Design review of a minibinder against a C4-type zinc ribbon domain-containing protein

The target, a C4-type zinc ribbon domain-containing protein or possibly one domain of it, had this sequence: MAKAPASEQLRLLDLQALDSKMTQLDRRSASVAKNADIDALLEKLATADSELVTINTAVGDTQRELQRAETDVEMVQTRIDRDQKRLDSGSGSPKDLSALQSELVSLNKRRSDLEDVELEVMERLEAVRVRQADHQKSHDSLREELAALEKTRDAELAAIASERAAVAADRAELAGTFEPALLALYEKTRAQRGVGAARLFHGKSEGSGMQLSPGDLADIKKAAEDDIVFCPDSGCILVRSTEWAS

The starting design was a helical minibinder of 91 residues: MEEALEELLDMDLDDDMRRFRKKLIREFFDAAESAGSSDRREMKREFKKLFRRLAKETDDDSSKKDRRRRKKILERIFRAVLRLIFRSEAE

In silico complex, binder last:
């Protein structure tokens, strides 16, 4: 039967309180790290990224279409200028000049048709550019919202880590004041059972939350004050505090 | 509006082209005032008519080289006006 002075057994409750606090901080850290609002924003951003790629492609395609429309107008205009210059010079037969006049009528009609196409492409380009700007603005807003939530979460995680480090330092100091055999028994019990020590008060184990049977209480009454007793339910060390049997 | 105007003003233009740009901006402002608070479809139609008219005037009045430069200025102004109209439609 393992033995330690009753006063040393009572100090195990202080050690367990520190260990329980670190477990609580670890659980709180895991809960804070898992953030549903951040996950929802990441999903929205993934969708917005895909949409932006599509819109950027449409802008580029329409820009190239406009360049072609501009080039087509310029080519016809160049031909018009050349024919008009030849006509103004008056050089050539009456048949040649008549052919130039007929060609100019046709080229002017073609230029007008191509200019209508150019206008339509310009209109489409500006419509798509407005959509691109709107999507970029929405994407930037989502990114800003995500950054703000991440900053808040990271600050909370840092505060939890700082508190845990302080508790761990207190724990290391307190643990160093125990006799090695008692500390080893506590550590082994905590590793195996999840809880190393719990208060027994008014016949109730605070580790399990359950009232001990009269038989179990009678058995514990037979143990010496310096005997280490274990919870029959949880297997942790039971610390007999003031009024433990009543 | 301010970003569209800044884009137009950021062109590297000589004095003749800056005067031409100023004239075109005034023409589109005057057209907007004439349209009043008409629906945006009517505004688009009036601006397209204005573009066609100004393009033809540019072709008639200019040397070949100046015609191309003036056409580019006209196109940029027209696209800026269209952007403003489509911006208000997106609301």
């Amino acid at each position: 039967m393992a033995k330690a002075p009753a006063s040393e057994q009572l100090r195990l409750l202080d050690l367990q309180a520190l260990d329980s606090k670190m477990t609580q901080l670890d659980r709180r850290s895991a809960s804070v790290a898992k953030n549903a609002d951040i996950d929802a924003l990441l999903e929205k951003l993934a969708t917005a990224d895909s949409e932006l790629v599509t819109i950027n492609t449409a802008v580029g395609d329409t820009q190239r279409e406009l360049q072609r429309a501009e080039t087509d107008v310029e080519m016809v205009q160049t031909r018009i200028d050349r024919d008009q210059k030849r006509l103004d010079s008056g050089s050539g037969s009456p048949k040649d000049l008549s052919a130039l006049q007929s060609e100019l009528v046709s080229l002017n009609k073609r230029r007008s048709d191509l200019e209508d196409v150019e206008l339509e492409v310009m209109e489409r380009l500006e419509a798509v550019r407005v959509r691109q700007a709107d999507h970029q603005k929405s994407h930037d807003s989502l990114r800003e919202e995500l950054a703000a939530l991440e900053k808040t979460r990271d600050a909370e995680l840092a505060a939890i880590a700082s508190e845990r480090a302080a508790v761990a330092a207190d724990r290391a100091e307190l643990a160093g004041t125990f006799e090695p055999a008692l500390l080893a028994l506590y550590e082994k019990t905590r590793a195996q059972r999840g809880v190393g020590a719990a208060r027994l008060f008014h016949g109730k184990s605070e580790g399990s939350g359950m009232q001990l049977s009269p038989g179990d209480l009678a058995d514990i009454k037979k143990a010496a004050e310096d005997d280490i007793v274990f919870c029959p339910d949880s297997g942790c060390i039971l610390v007999r505090s003031t009024e433990w049997a009543s | 509006m301010e970003e569209a105007l800044e884009e137009l003003l950021d062109m590297d233009l000589d004095d003749d082209m800056r005067r031409f740009r100023k004239k075109l901006i005034r023409e589109f402002f005057d057209a907007a005032e004439s349209a009043g608070s008409s629906d945006r479809r009517e505004m688009k139609r009036e601006f397209k008519k204005l573009f066609r008219r100004l393009a033809k005037e540019t072709d008639d009045d200019s040397s070949k080289k100046d015609r191309r430069r003036r056409k580019k200025i006209l196109e940029r102004i027209f696209r800026a006006v269209l952007r403003l109209i489509f911006r208000s439609e997106a609301e």

The site lay on two helical stretches of the target, E70 to D81 and R111 to D134. It was strongly acidic, with E70, E74, D81, E115, D116, E118, E120, E123 and E126 among its carboxylates. Between them sat the nonpolar L119, M122, A127 and V130, while R111 and R129 supplied some positive charge. All structures and binding effects described here were computed, and would need experiments to confirm them.

Each mutant was made from the best design so far, called the template, and compared with it. Substitutions were always in the binder. The starting design, which served as the initial template, could not be placed reliably on the target.

K48I+R79Y was predicted to be deleterious. It replaced a positive residue on each of binder helices 3 and 4 with a bulky, uncharged one. Losing positive charge may have been unhelpful against an acidic surface, but neither design had a dependable binding mode in which to check this.

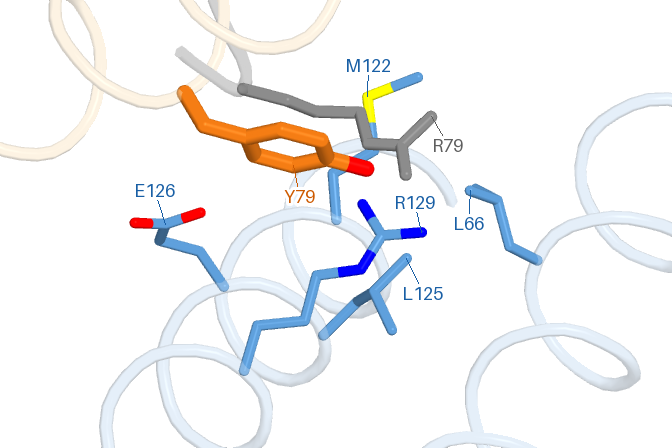
R79Y is shown with target L66, M122, L125, E126 and R129, with the old side chain gray, the new one orange and target residues blue, as in all the close-ups. Here and below, any dashes link polar atoms that lie close in one sampled model; only those that persist from model to model count as bonds in the text.

The prediction for E7K+F51M+R67F+E75D was deleterious as well. The mutant reversed a charge on helix 1, exchanged a ring for a flexible chain on helix 3, and on helix 4 replaced an arginine with a ring and shortened an acid. Its placement stayed uncertain, so no contact accounted for the result.

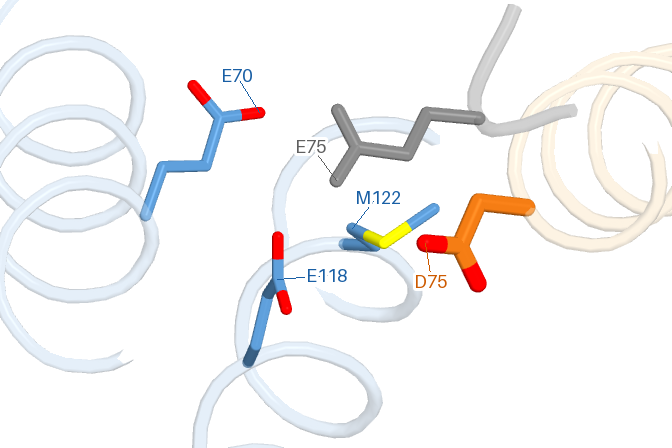
E75D is shown with target E70, E118 and M122.

F51L+R67E had a deleterious predicted effect. Position 51 stayed hydrophobic but became smaller, while position 67 went from positive to negative. An added acid could have been repelled by the target, although the binder again found no settled position.

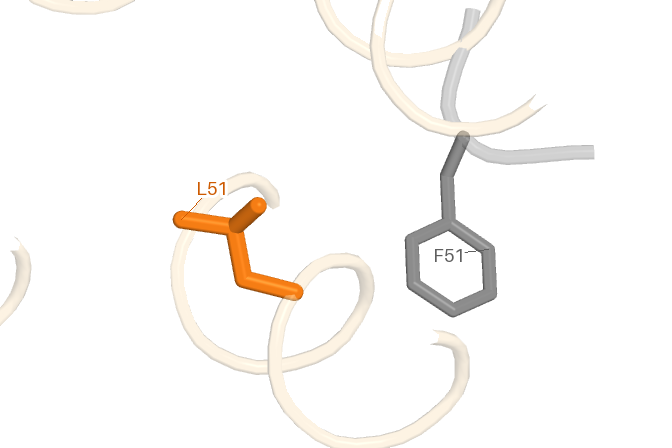
F51L is shown with the old binder laid onto the new pose and no target residue close enough to draw.

With L82K+F86L, the predicted effect was deleterious. Both substitutions reduced the hydrophobic surface near the end of helix 4, and no reliable interface formed. Adding a positive charge was evidently not sufficient in this combination.

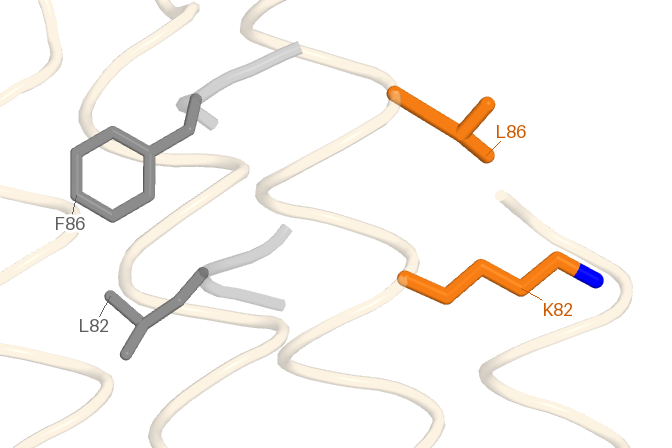
L82K+F86L is shown with the old binder laid onto the new pose and no target residue near enough to draw.

F78H+L82F was also predicted to be deleterious. It put a polar ring at position 78 and a larger nonpolar side chain one helical turn along. The complex remained too uncertain to suggest why it lost ground.

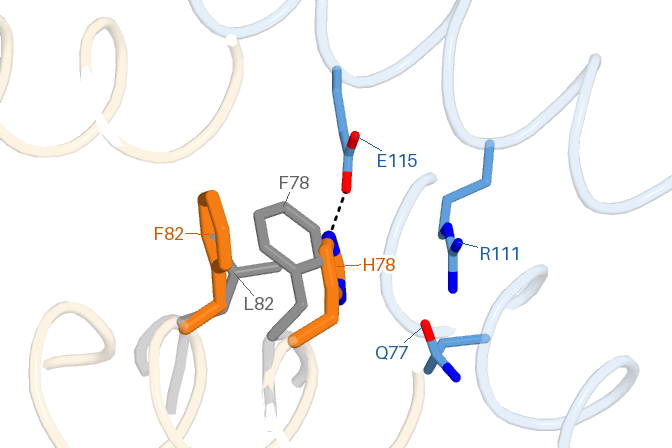
F78H+L82F is shown with target Q77, R111 and E115, with the old binder laid onto the new pose.

For E7D+R52K+F78W+R79E, the computed effect was deleterious. The substitutions at 7 and 52 conserved charge, and that at 78 enlarged an aromatic ring. R79E reversed a charge and was the most drastic chemically, but without a trustworthy model of the complex it could not be singled out.

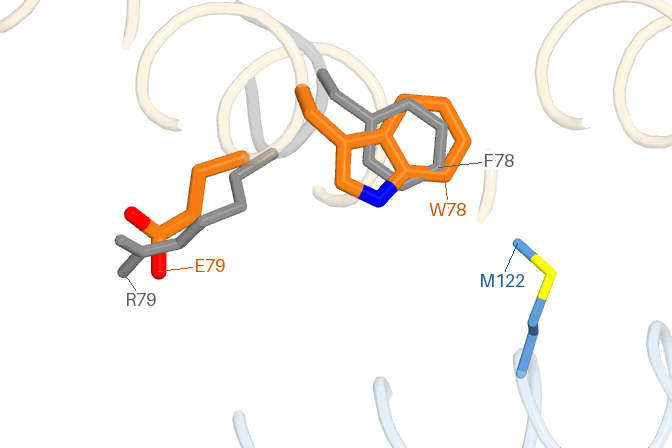
F78W+R79E is shown with target M122, with the old binder laid onto the new pose.

R52Q+R67K+R68H+F86Q came out as deleterious in the prediction. It reduced the positive charge on helices 3 and 4 and made position 86 polar. There were still no reliable contacts to interpret, and the starting design remained the template.

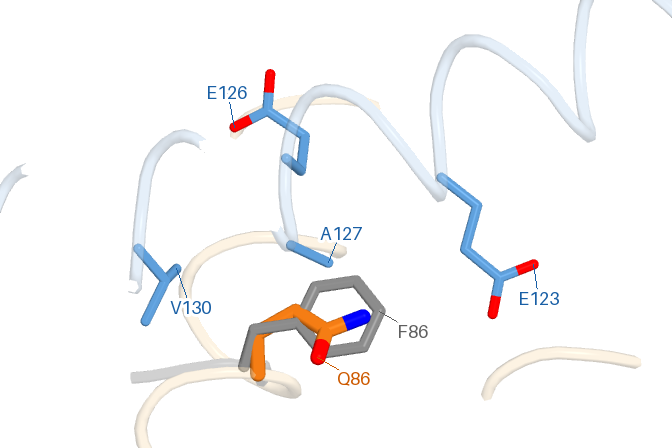
F86Q is shown with target E123, E126, A127 and V130.

K64L+R79A was predicted to be beneficial, and it became the template. The binder now took up a defined position on the target. L64, in the loop before helix 4, only grazed target D81, whereas A79 on helix 4 rested against target E126. A plausible reading was that a small side chain at 79 let the helix approach closely, which fitted the earlier setbacks with tyrosine and glutamate there, though neither substitution was tested alone. The gain came despite the removal of two positive charges, so net charge alone was a poor guide.

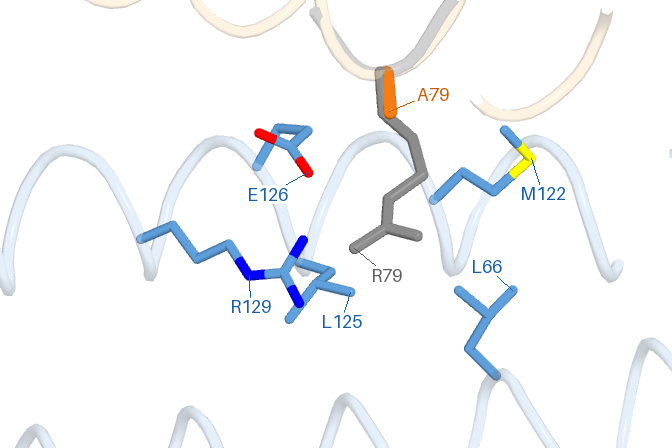
R79A is shown with target L66, M122, L125, E126 and R129.

L82A+F86N was predicted to be strongly deleterious. In the template, binder L82 lay against target E123 and E126, and F86 covered those residues along with A127 and V130. Glutamates have a hydrocarbon stem that can support such nonpolar packing. Shrinking one side chain and making the other polar probably removed too much of this patch at once, and the defined binding mode was lost.

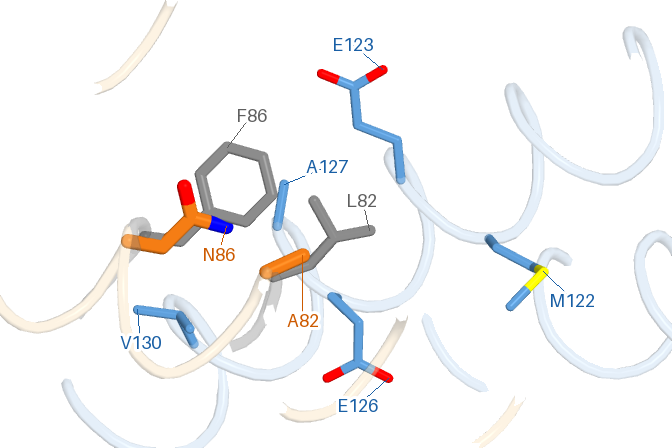
L82A+F86N is shown with target M122, E123, E126, A127 and V130, with the mutant laid onto the earlier design's pose.

The predicted effect of R52D+R87D was strongly deleterious too. Binder R52 on helix 3 had formed a salt bridge with target D116, while R87 on helix 4 had only brushed target V130. The mutant could no longer be placed reliably. Turning an attraction to D116 into a repulsion was the likelier cause, although both new aspartates made the binder a poorer electrostatic match for the site.

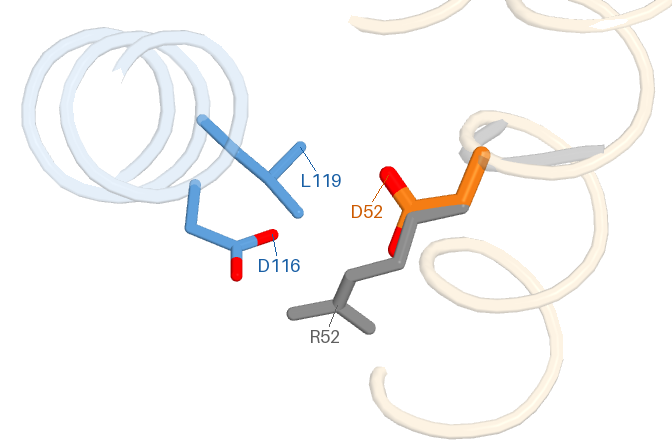
R52D is shown with target D116 and L119, with the mutant laid onto the earlier design's pose.

R52K+E75R gave a beneficial prediction and was carried forward. Binder E75 on helix 4 had touched target M122 while sitting close to the like charges of E70 and E118. R75 kept the M122 contact, lay against E70 and formed salt bridges with E74 and E118. On helix 3, K52 preserved the bridge to target D116 and added a hydrogen bond to S112 and contact with L119.

These gains came with the loss of salt bridges from binder D59 to target R111 and from binder K71 to target E115, as D59 moved against target Q77. Replacing repulsion with attraction at 75 seemed the clearest explanation, but the lysine may have contributed.

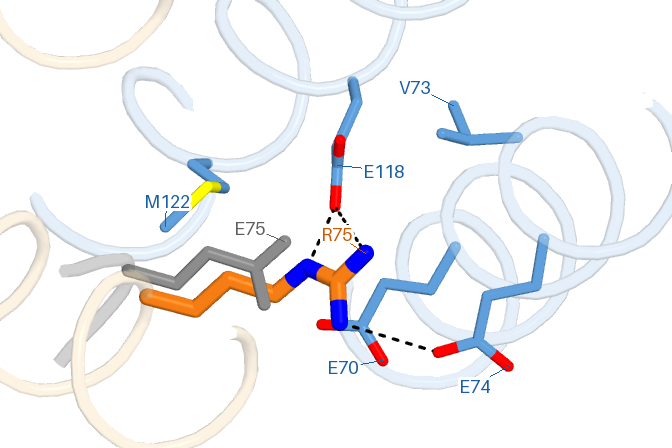
E75R is shown with target E70, V73, E74, E118 and M122.

R67Q+F86A was predicted to be deleterious. On helix 4, position 67 traded a salt bridge with target D81 for a hydrogen bond to Q77, and A86 retained only V130 from the broad patch that phenylalanine had covered. Binder K48 also lost target L119, and K52 lost its hydrogen bond to target S112. New salt bridges, from binder R68 to target E74 and D81 and from binder D59 to target R111, apparently did not compensate.

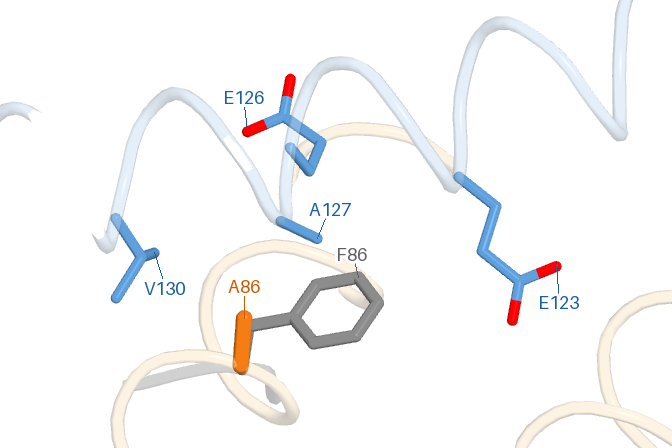
F86A is shown with target E123, E126, A127 and V130.

For K52R+F86Q the prediction was again deleterious. R52 still reached target D116 and L119 but lacked the hydrogen bond to S112. Q86 stayed against target E126, A127 and V130 but lost E123, and brought a polar amide to a partly nonpolar patch. Binder D59 and R68 gained salt bridges to target R111 and E74, respectively, without rescuing the mutant. The result was consistent with a preference for lysine at 52, a nonpolar residue at 86, or both.

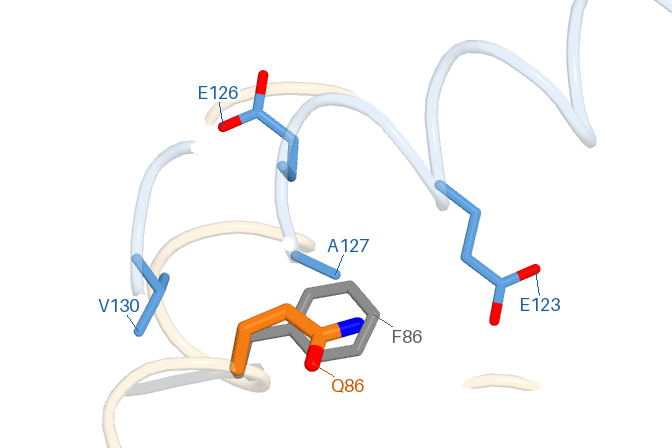
F86Q is shown with target E123, E126, A127 and V130.

F29V+D59Y+L82M+F86A was predicted to be beneficial and became the new template. Binder D59 on helix 3 had sat near the like charge of target E115. Tyrosine removed that repulsion, kept the contact with target Q77 and added a hydrogen bond to E74. M82 lay on target E123 and E126 as leucine had, and A86 touched A127 and V130. Position 29 on helix 2 made no lasting target contact before or after.

Elsewhere, binder K44, R83 and R87 gained packing against target E123, E126 and V130, respectively, perhaps because the smaller residue at 86 let the helices settle closer. F86A had now appeared in both a losing and a winning mutant. The large ring was therefore dispensable in this setting, but alanine could not itself be credited with the gain.

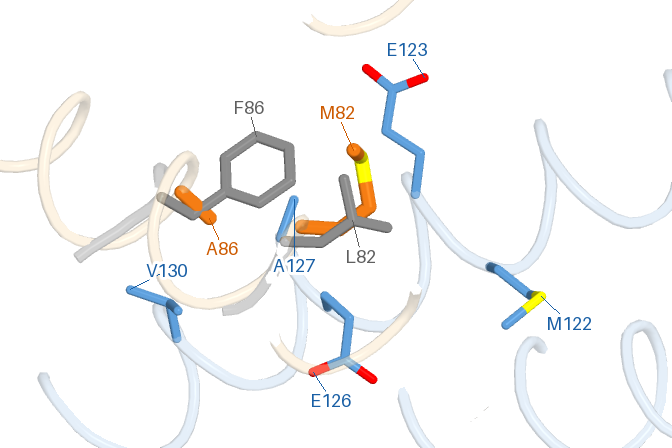
L82M+F86A is shown with target M122, E123, E126, A127 and V130.

F51N+R75I+R83H+R87Y had a strongly deleterious predicted effect, and the binder adopted a different position on the target. Binder F51 had rested on target L119, whereas N51 hydrogen-bonded to E123. I75 lay against target L119, M122, E123 and E126, without the arginine's salt bridges to E74 and E118. H83 lost the bridge to target E126 and Y87 lost V130, and neither found a steady partner. Removing three arginines and a hydrophobic contact together probably left too little to hold the earlier arrangement.

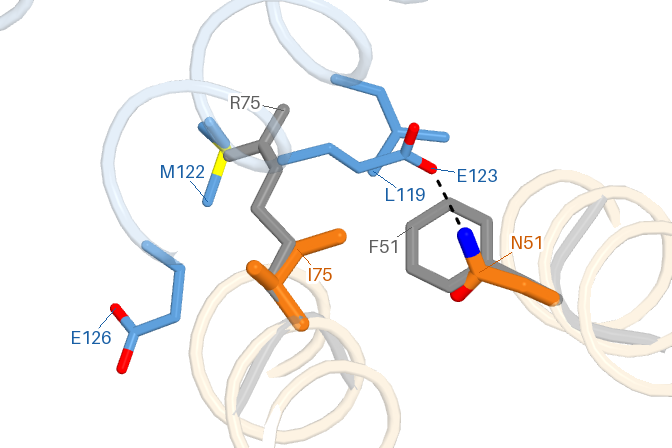
F51N+R75I is shown with target L119, M122, E123 and E126, with the old binder laid onto the new pose.

D60G+A79V was predicted to be deleterious. Binder D60 on helix 3 had formed a salt bridge with target R111, while glycine made no steady contact and may also have loosened the helix. V79 still touched target E126, but its branched side chain may have shifted the fit. Binder K44 and K48 lost their bridges to target E123 and E120, respectively. New contacts from binder F51 to target M122, and from Y59 to target R111 and E115, did not appear to make up for these losses.

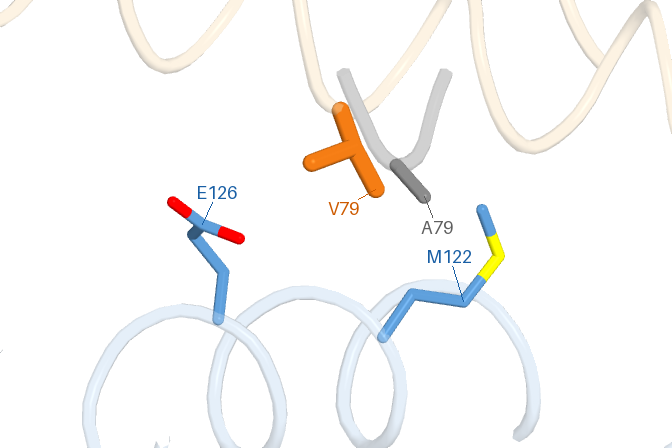
A79V is shown with target M122 and E126.

The best design overall carried F29V+R52K+D59Y+K64L+E75R+R79A+L82M+F86A. It was predicted to bind far better than the start, through a confidently modelled interface on helices 3 and 4. Its sequence was: MEEALEELLDMDLDDDMRRFRKKLIREFVDAAESAGSSDRREMKREFKKLFKRLAKETYDDSSLKDRRRRKKILRRIFAAVMRLIARSEAE

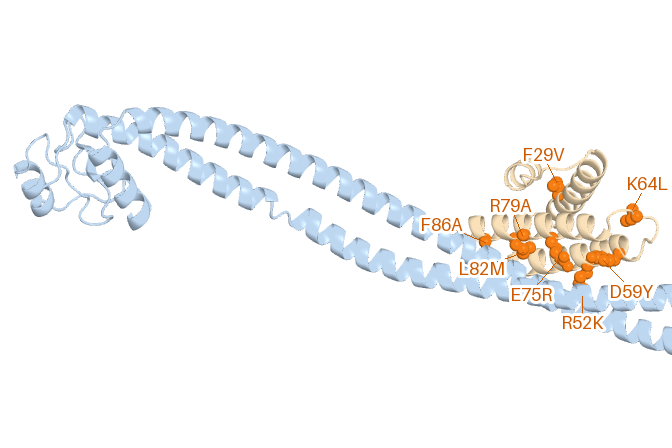
The whole final complex is shown with the target pale blue, the binder pale orange and the side chains that differ from the start as orange spheres.

The predictions favored positive side chains placed opposite particular target acids. Binder K44 paired with target E123, K48 with E120 and E123, K52 with D116, K71 with E115, R75 with E74 and E118, and R83 with E126. An acid suited binder position 60, opposite target R111, while tyrosine at 59 offered an uncharged hydrogen bond to target E74. Nonpolar residues filled the space between these pairs, with binder F51 and F78 on target L119, F78 also on M122, and M82 across E123 and E126. Alanine fitted at binder 79, against target E126, and in the final combination at 86, against A127 and V130.

The predictions argued against acids at binder 52, 59 and 75, anything larger than alanine at 79, polar residues at 86, and stripping hydrophobic bulk from 82 and 86 together. They also disfavored giving up the salt bridges at 60, 75 and 83. Every substitution was tested in company with others, so these preferences were inferences from combinations.